# Tuning a nanobody against a Lactobacillaceae GTP cyclohydrolase

The target, a GTP cyclohydrolase from Lactobacillaceae: MFENNRNRFATYGVIAQIPGELIDQVWSIIDNNLQGIFPLGQTLAFQLTNHNGTISYDYIQDNDVVASFDTDFPSDPGYPDLLLAYDDGENQTILLPDEANNN

The starting nanobody (VHH): QVQLVESGGGLVRPGGSLRLSCAASGSLSNFEIMGWYRQAPGKQRELVARILSSGNTKYADSVKGRFTISRDNAKNAVYLQMNSLKPEDTAVYYCNALQLKGPLLYYWGQGTQVTVSS

Modelled complex:
């Protein structure tokens, strides 16, 4: 799952709430820090935290936070608290949890 | 059908305490992430507290030290103990649950009103 040979997208809801640089960081973490290190299922979850004024991504797997990745990007209270990445076998998409369960 | 049902809201004086409960129907031990959000009139919904099935927790800065989230996996339940309540805590509180393994499932409760007022 999440091999970098498929089309990659972010929903409009994600694009409207966070800068493209933070979206790109999610893909970089998947490709460079998770792939080949953790078994990756169909849905990945990333908790956004304020770490001393900048955003950190907490990767959640196996019912816990298993890795954390600092960014140098400033925190903003308007950012979502959680992002998902979903691989349907054809396309890979970053989405908000509220955008799940759409039939 | 799966439903999340909140209870324990009400009217309380500043400095008081309330305990919110949220129960899910059926055996839903597959929810890796459960939590509480709140929405005050004219404001956006915000995360209050989150708990993973491992027991790992996260709190909003505005409630840290006053609120405690817990869960009972055997009862498919999550709780929020709210101490030292302030008028600023007045909001509708929503239970939330997310399943990641297997089908992606994301549920909200209907909400319970908490009012902190003299």
């Amino acid at each position: 799952m999440f091999e970098n040979n498929r089309n990659r997208f972010a929903t409009y809801g994600v694009i409207a709430q966070i800068p493209g640089e933070l979206i790109d960081q999610v893909w970089s973490i998947i490709d460079n820090n998770l792939q080949g290190i953790f078994p990756l299922g169909q849905t990945l979850a990333f908790q956004l935290t304020n770490h001393n004024g900048t955003i950190s991504y907490d990767y959640i797997q196996d019912n816990d936070v298993v890795a954390s990745f600092d960014t140098d990007f400033p925190s903003d209270p308007g950012y979502p608290d959680l992002l998902l990445a979903y691989d349907d076998g054809e396309n890979q998409t970053i989405l908000l949890p509220d955008e799940a369960n759409n039939n | 059908q799966v439903q999340l049902v909140e209870s324990g809201g009400g009217l309380v004086r500043p400095g008081g305490s309330l305990r919110l409960s949220c129960a899910a129907s059926g055996s839903l031990s597959n929810f890796e992430i459960m939590g509480w959000y709140r929405q005050a009139p004219g404001k956006q919904r915000e995360l209050v507290a989150r708990i993973l099935s491992s027991g790992n927790t996260k709190y909003a800065d505005s409630v840290k030290g006053r609120f405690t989230i817990s869960r009972d996996n055997a009862k498919n339940a999550v709780y929020l103990q709210m101490n030292s309540l302030k008028p600023e805590d007045t909001a509708v509180y929503y239970c939330n649950a997310l399943q990641l393994k297997g089908p992606l499932l994301y549920y909200w409760g209907q909400g319970t009103q908490v009012t902190v007022s003299s």

The site spans target strands, loops and a helical segment. Numbering is sequential along each chain, not by an antibody scheme, and residues belong to the binder unless marked as the target's.

CDR2 meets the target around Asn63 and Asp64, while Tyr37, Leu47 and Arg50 gather at target Asp81. CDR3 lies across target Thr43, Ala45 and Leu84 and reaches the helical Pro97, Asp98 and Ala100.

All structures and binding changes here are computed predictions, not laboratory measurements. Each variant is built on the incumbent, the best design so far, and compared with it.

## L98F/L104N/Y106L

All three substitutions fall in CDR3. Leu98 grazes target Leu82 and Leu84, and Leu104 rests on target Thr43, Leu84 and Ala100. Tyr106 covers target Pro97 and Asp98, its backbone hydrogen-bonding to target Asn101.

The model says L98F/L104N/Y106L greatly weakens the interface. It finds no reliable pose, so new contacts are unknown. A polar asparagine on a largely nonpolar patch is one plausible cause.

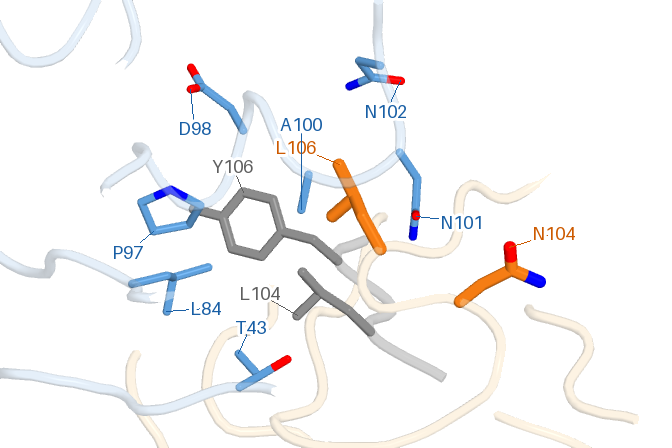
Y106L and L104N, with old side chains gray, new ones orange and target residues, including Thr43, Leu84, Pro97 and Asp98, blue. In every panel, a dashed line is a polar contact in that particular model; the text follows the consensus of the predictions, so the two can differ.

## S53D/L105I

Ser53 in CDR2 touches and hydrogen-bonds to target Asn63, while Leu105 in CDR3 only brushes target Asn101.

S53D/L105I leaves the nanobody a weaker predicted binder. Asp53 keeps the serine's contacts, but Ile105 makes no lasting contact, and Tyr106 loses its backbone bond to target Asn101. That loss, or added negative charge beside an acidic loop, may contribute.

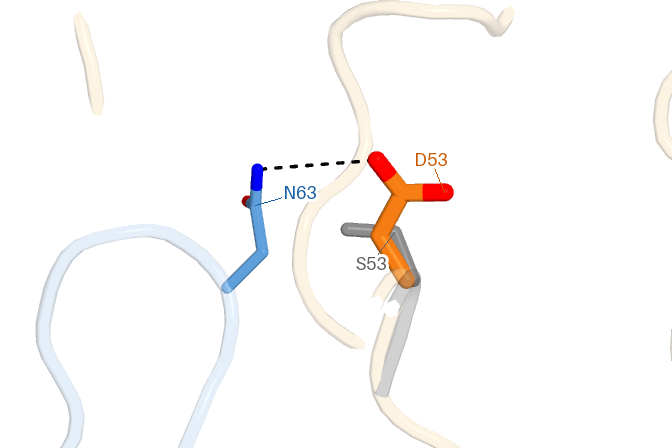
S53D beside target Asn63.

## L52F/L105N

Leu52 in CDR2 sits against target Ile60, Asn63 and Asp64. Leu105 lies at the rim, by target Asn101.

In the presence of L52F/L105N, predicted binding appears sharply diminished. The nanobody cannot be placed with confidence. Phenylalanine may be too bulky for the leucine's space, though its effect cannot be separated from that of L105N.

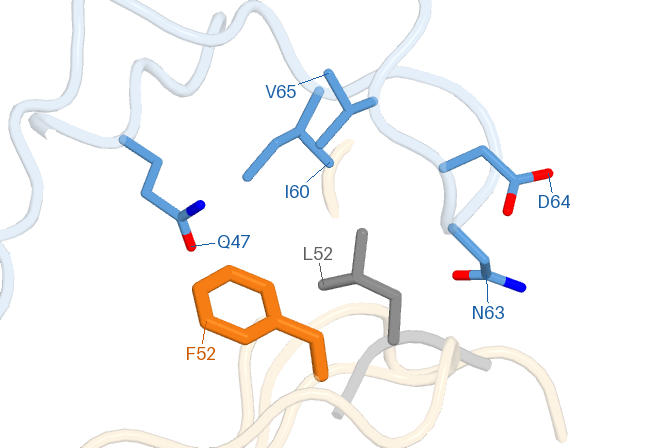
L52F among target Gln47, Ile60, Asn63, Asp64 and Val65.

## S54P/N56I/L98M

Ser54 in CDR2 hydrogen-bonds to the backbone of target Asn63 and, like Asn56, to target Asp64. Leu98 lightly touches target Leu82 and Leu84.

The model predicts a far weaker interface, with no dependable pose. Proline lacks an amide hydrogen and restricts the backbone, and isoleucine's side chain cannot hydrogen-bond, so together they may undo CDR2's polar contacts.

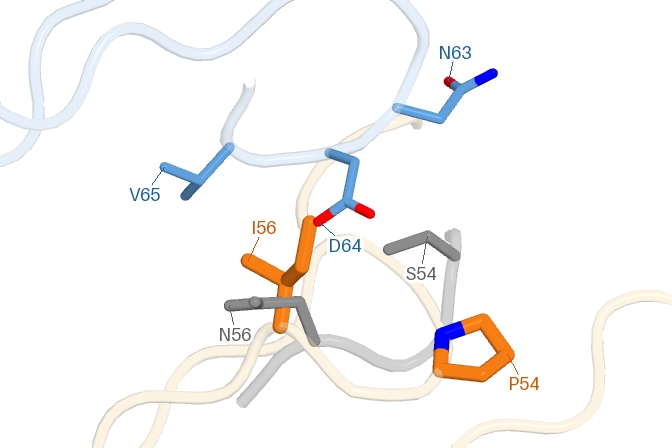
N56I and S54P, laid onto the earlier design's pose, near target Asn63, Asp64 and Val65.

## L28I/L104I

Leu28 in CDR1 has no stable target contact, whereas Leu104 lies on target Thr43, Leu84 and Ala100.

L28I/L104I leaves the nanobody a stronger predicted binder, and this variant becomes the incumbent. Ile104 keeps the leucine's partners and adds target Tyr86, while Ile28 stays out of contact. Moving a branch nearer the backbone may improve the fit at 104, although an indirect effect of L28I remains possible.

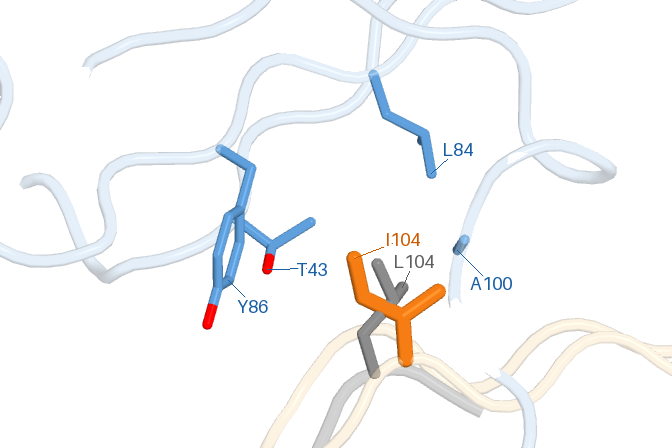
L104I with target Thr43, Leu84, Tyr86 and Ala100.

## I33L/S54Y

Ile33 in CDR1 leans on target Leu82, and Ser54 bonds to target Asn63 and Asp64.

With I33L/S54Y present, modelled binding appears greatly diminished. No trustworthy pose emerges. The two backbones meet at position 54, so a tyrosine ring may be hard to accommodate there.

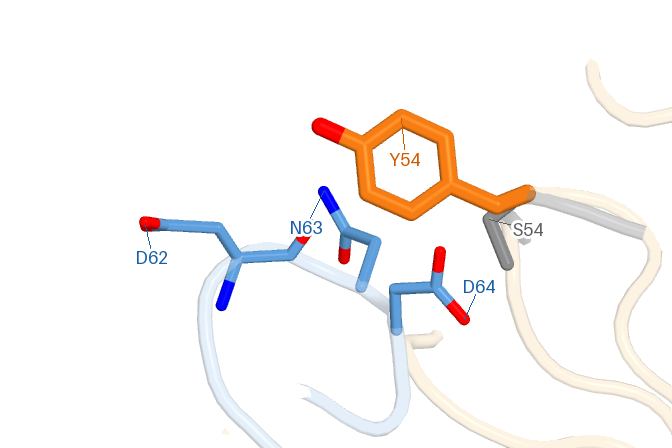
S54Y, overlaid on the earlier design's pose, by target Asp62, Asn63 and Asp64.

## S54Y/L105H

Tyrosine again replaces Ser54, the partner of target Asn63 and Asp64. Histidine replaces Leu105, which has no steady contact in the incumbent.

The model says this pair also severely weakens the interface, again without a settled pose. Two such results with different companions point toward Tyr54, though neither tests it alone.

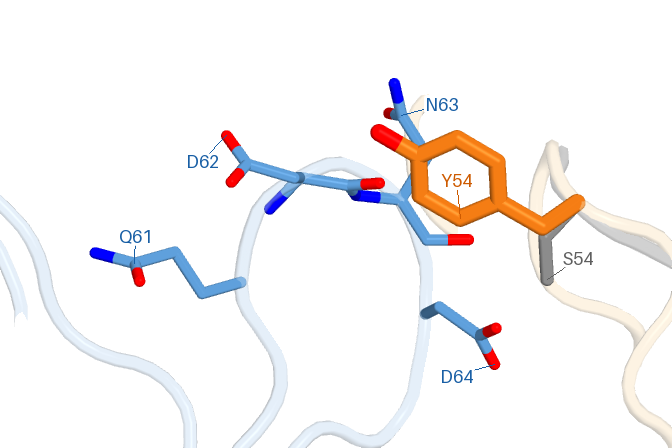
S54Y, superposed on the earlier design's pose, with target Gln61, Asp62, Asn63 and Asp64.

## S54G/L98V

Both side chains shrink. Ser54 bonds to target Asn63 and Asp64, and Leu98 skims target Leu82, Leu84 and Pro97.

S54G/L98V is predicted to leave a much weaker binder. Gly54 retains only the backbone bond to target Asn63, Val98 falls out of steady contact, and Lys58 in CDR2 comes off target Gln47. Thinning contacts in both loops at once may be the problem, and neither substitution can be blamed alone.

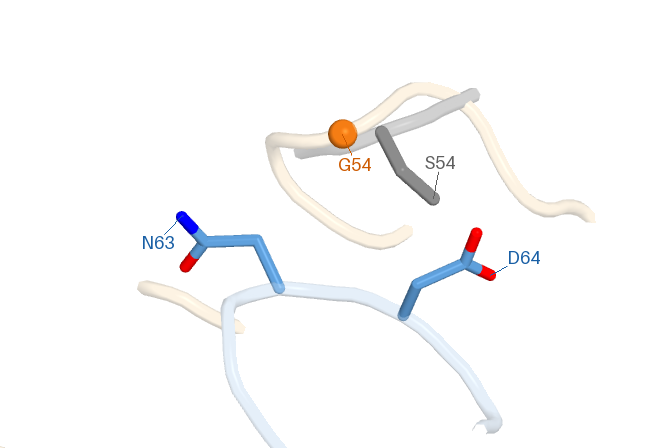
S54G next to target Asn63 and Asp64.

## E32N/I33F/S54G

In CDR1, Glu32 just reaches target Asn63 and Ile33 contacts target Leu82. Ser54 holds target Asn63 and Asp64.

In the presence of E32N/I33F/S54G, computed binding appears much diminished. Asn32 bonds to the backbone of target Asp62, Phe33 adds target Ile60, and Gly54 keeps only its backbone bond. Elsewhere, Ser53 stops packing against target Asn63, Asn56 loses its bond to target Asp64, and Leu100 leaves target Ala45. These scattered losses may outweigh the gains.

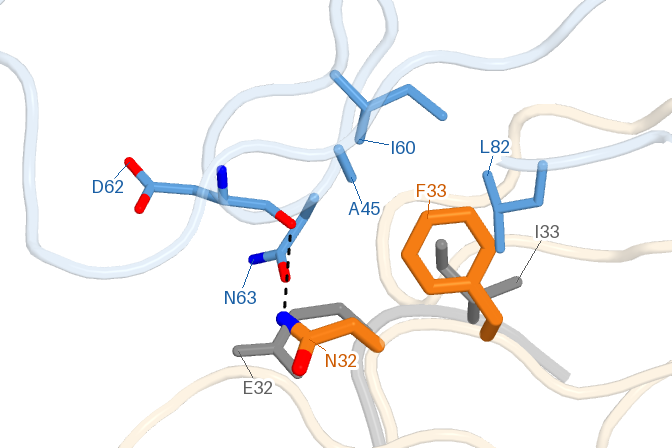
I33F and E32N with target Ala45, Ile60, Asp62, Asn63 and Leu82.

## N56D/L100N/I104T

Asn56 hydrogen-bonds to target Asp64. In CDR3, Leu100 rests on target Ala45, and Ile104 on target Thr43, Leu84, Tyr86 and Ala100.

According to the model, these substitutions weaken the interface drastically, leaving no credible pose. Asp56 could repel target Asp64, while the two polar replacements probably strip CDR3 of useful hydrophobic surface.

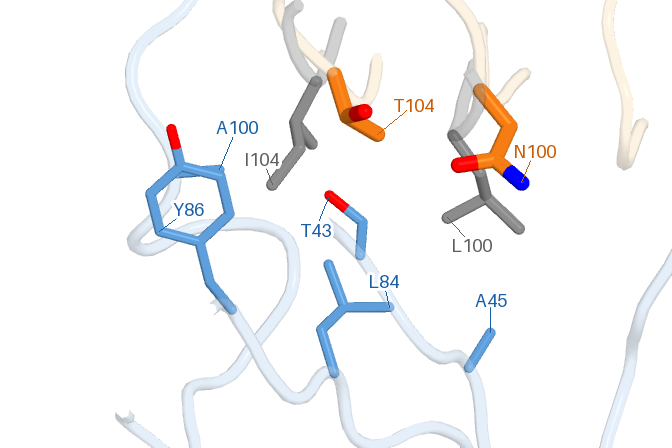
I104T and L100N, laid onto the earlier design's pose, near target Thr43, Ala45, Leu84 and Tyr86.

## I33F/S53G/Y106E

This variant alters every CDR. Ile33 touches target Leu82, Ser53 bonds to target Asn63, and Tyr106 lies over target Pro97 and Asp98.

I33F/S53G/Y106E leaves a stronger predicted binder, and all three substitutions carry forward. Phe33 spans target Ala45, Ile60 and Leu82, while Leu100 moves from target Ala45 to Thr43. Gly53 hardly contacts target Asn63. Glu106 stays against target Pro97 and hydrogen-bonds to the backbone of target Asp98.

An aromatic ring filling a nonpolar patch is an appealing explanation. However, Phe33 also occurs in the much weaker-ranked E32N/I33F/S54G, so its companions evidently matter.

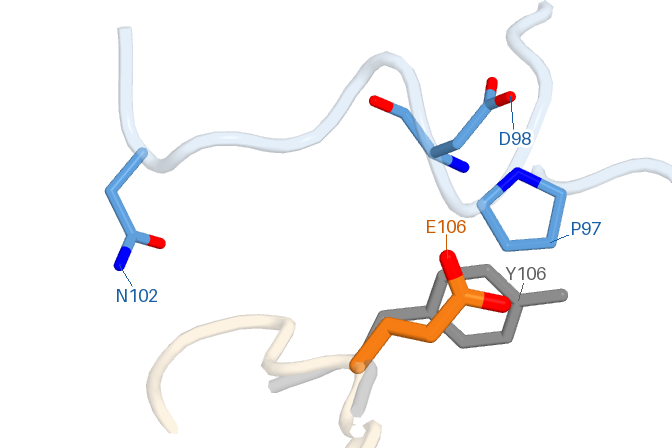
Y106E beside target Pro97, Asp98 and Asn102.

## S54G/L100I

Ser54 still bonds to target Asn63 and Asp64, and Leu100 now sits on target Thr43 and Leu84.

With S54G/L100I, predicted binding appears enhanced, making this the incumbent. Gly54 keeps just the backbone bond to target Asn63, and Ile100 has the same partners as leucine, so the contacts do not explain the gain. Gly54 now follows Gly53, unlike in its earlier appearances, and the pair might let the loop settle more comfortably. Isoleucine might also fit more snugly.

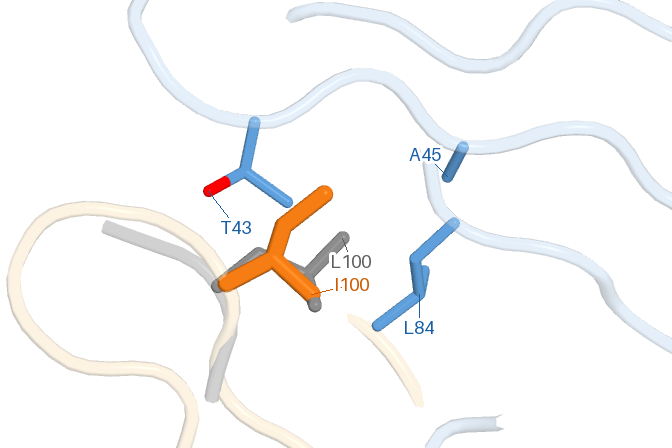
L100I with target Thr43, Ala45 and Leu84.

## R50E/I104V

Arg50 in CDR2 forms a salt bridge with target Asp81 and a hydrogen bond with target Gln47. Ile104 contacts target Thr43, Leu84 and Ala100.

The model says R50E/I104V greatly weakens the interface. Glu50 still bonds to target Gln47 but puts a negative charge near target Asp81. Since Val104 keeps the isoleucine's partners, charge reversal is the likelier cause. Lys58 also loses target Gln47, Ile100 loses target Thr43, and Glu106 loses its bond to target Asp98.

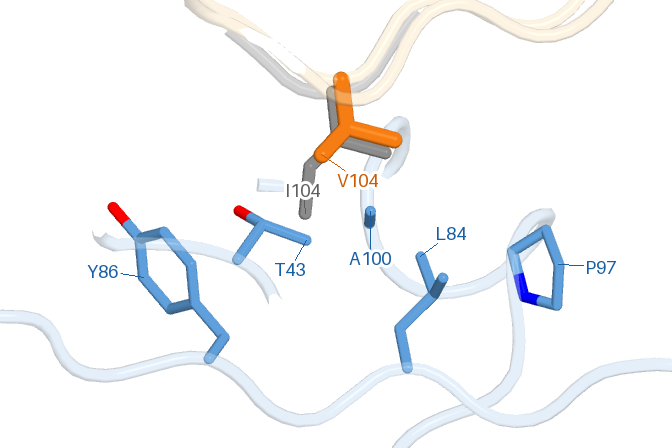
I104V among target Thr43, Leu84, Tyr86, Pro97 and Ala100.

## R50S/G54L

Arg50, the partner of target Gln47 and Asp81, becomes small and neutral. Gly54, bonded backbone to backbone with target Asn63, gains a side chain.

R50S/G54L leaves the nanobody a far weaker binder in the prediction. The pose shifts: Ser50 has no stable contact, Leu54 touches target Asn63 without the backbone bond, and Phe33 leaves target Ala45, Ile60 and Leu82. Losing the salt bridge and crowding the loop could each displace the binder.

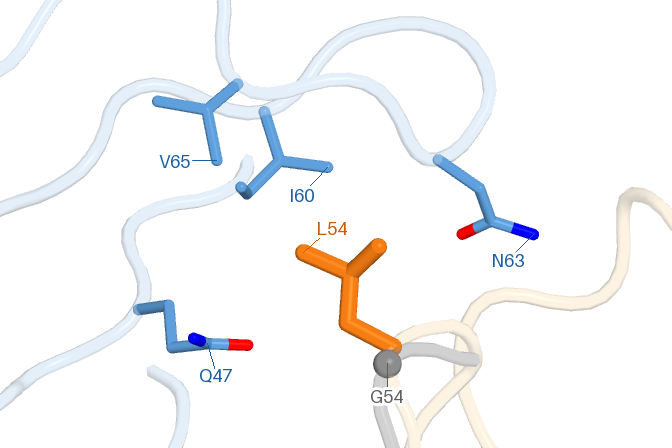
G54L, with the old binder laid onto the new pose, near target Gln47, Ile60, Asn63 and Val65.

## L52I/I100M

Leu52 nestles against target Ile60, Asn63 and Asp64, and Ile100 against target Thr43 and Leu84.

In the presence of L52I/I100M, modelled binding appears diminished. Ile52 no longer reaches target Asp64, and Met100 trades target Leu84 for Leu44 and Ala45. Glu106 gains a backbone bond to target Asn101. Both replacements remain hydrophobic, which suggests that shape matters at one or both positions.

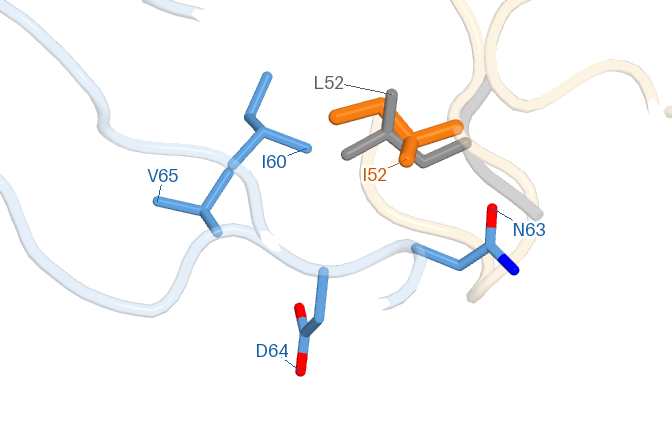
L52I with target Ile60, Asn63, Asp64 and Val65.

## K58T/I100L

Lys58 lies along target Gln47 and Thr49. Ile100, on target Thr43 and Leu84, reverts to leucine.

The model predicts that K58T/I100L weakens the interface. Thr58 touches and hydrogen-bonds to target Gln47 but misses Thr49, and Leu100 keeps only target Leu84. The new hydrogen bond apparently does not repay the lost packing.

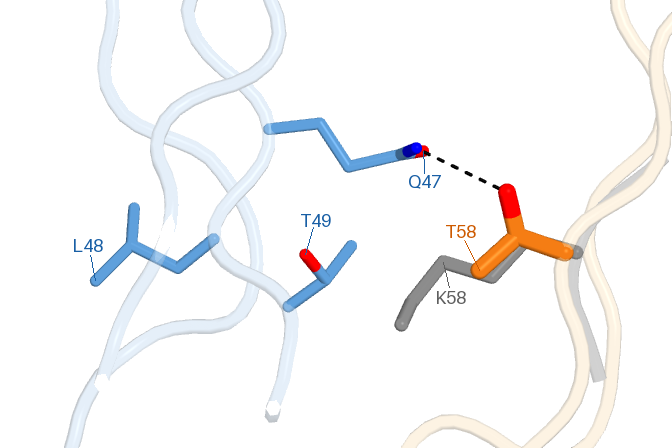
K58T beside target Gln47, Leu48 and Thr49.

## G54A/L98F

Gly54 makes its backbone bond with target Asn63, and Leu98 now rests on target Pro97.

G54A/L98F leaves a weaker predicted binder. Ala54 keeps the bond and packs against target Asn63 and Asp64, while Phe98 adds target Leu82 and Leu84. However, Ile104 loses target Leu84, and Glu106 loses target Pro97 and Asp98. The ring may gain its contacts by displacing its CDR3 neighbours.

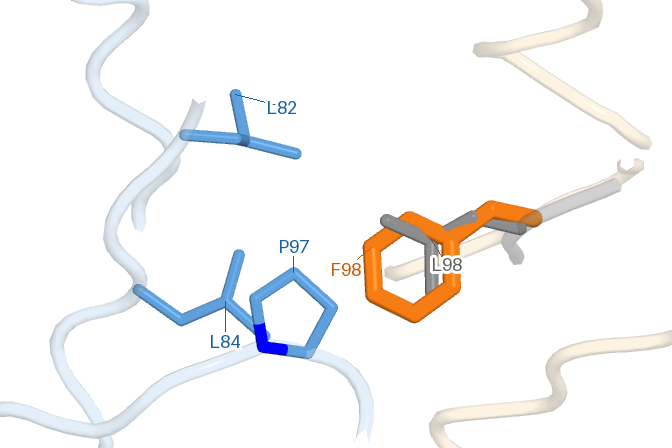
L98F with target Leu82, Leu84 and Pro97.

## N56H/E106I

Asn56 now only grazes target Asp64 and Val65. Glu106 touches target Pro97 and bonds to the backbone of target Asp98.

With N56H/E106I present, predicted binding appears essentially unaffected, and the incumbent stays. His56 rests on target Val65. Ile106 covers target Pro97 and Asp98 and makes a backbone bond to target Asn102, while framework Trp108 touches and bonds to target Asp98. These contacts may simply offset the glutamate's lost bond.

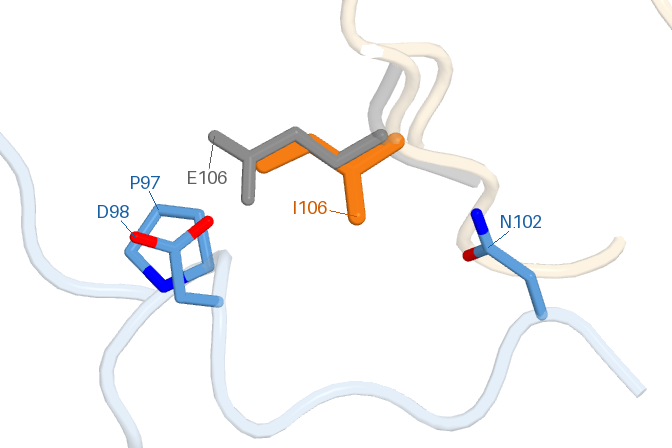
E106I near target Pro97, Asp98 and Asn102.

## L52R/G53R/I104L

Leu52 contacts target Ile60, Asn63 and Asp64, and Gly53 brushes target Asn63. Ile104 sits on target Thr43, Leu84 and Ala100.

The model says L52R/G53R/I104L severely weakens the interface. Both arginines hydrogen-bond with target Asn63, but the pose moves, and Leu104 exchanges target Thr43 and Leu84 for Tyr86. Framework Tyr37 and Leu47 leave target Asp81, while Tyr37 and Arg45 engage target Asp98. The long arginines may lever the nanobody out of position, despite the loop's complementary charge.

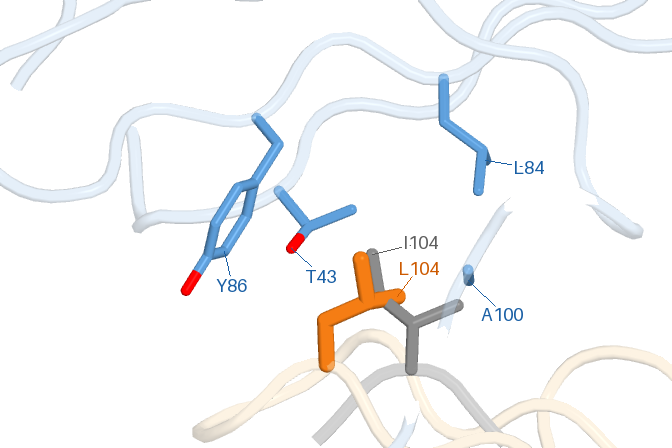
I104L with target Thr43, Leu84, Tyr86 and Ala100.

## The resulting design: L28I/I33F/S53G/S54G/L100I/L104I/Y106E

The best design combines L28I/L104I, I33F/S53G/Y106E and S54G/L100I. Its modelled interface is confident and ranks far above the starting one.

Its sequence: QVQLVESGGGLVRPGGSLRLSCAASGSISNFEFMGWYRQAPGKQRELVARILGGGNTKYADSVKGRFTISRDNAKNAVYLQMNSLKPEDTAVYYCNALQIKGPILEYWGQGTQVTVSS

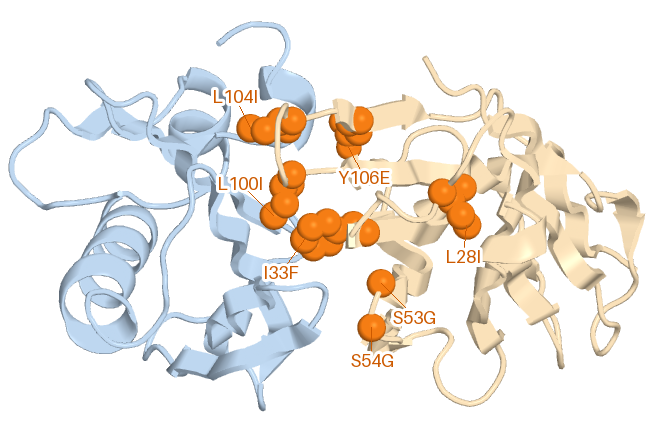
The whole final complex, with the target pale blue, the binder pale orange and side chains that differ from the start as orange spheres.

## What this target wants from a binder

Because substitutions always come in groups here, preferences at single positions are inferences. The predictions favor a positive Arg50 against target Asp81, supported by Tyr37 and Leu47. They also favor a design that retains Lys58 along target Gln47 and Thr49, and the salt bridge from Lys101, which is never varied, to target Asp62.

Across the target's strands, the predictions favor hydrophobic side chains of particular shapes: leucine at 52, isoleucine at 100 and 104 and, with suitable companions, phenylalanine at 33. Leucine at 98, beside target Pro97, outlasts every alternative tried. Position 106 seems more tolerant, with tyrosine, glutamate and isoleucine all able to rest on that proline.

At target Asn63, the predictions favor a small residue at 54 that preserves the bond between backbones, either serine or, alongside Gly53, glycine. They disfavor variants with bulk or proline at 54, larger residues at 52, polar replacements at 100 or 104, or the loss of Arg50. New contacts alone are a poor guide, since they often come with losses elsewhere in the modelled interface.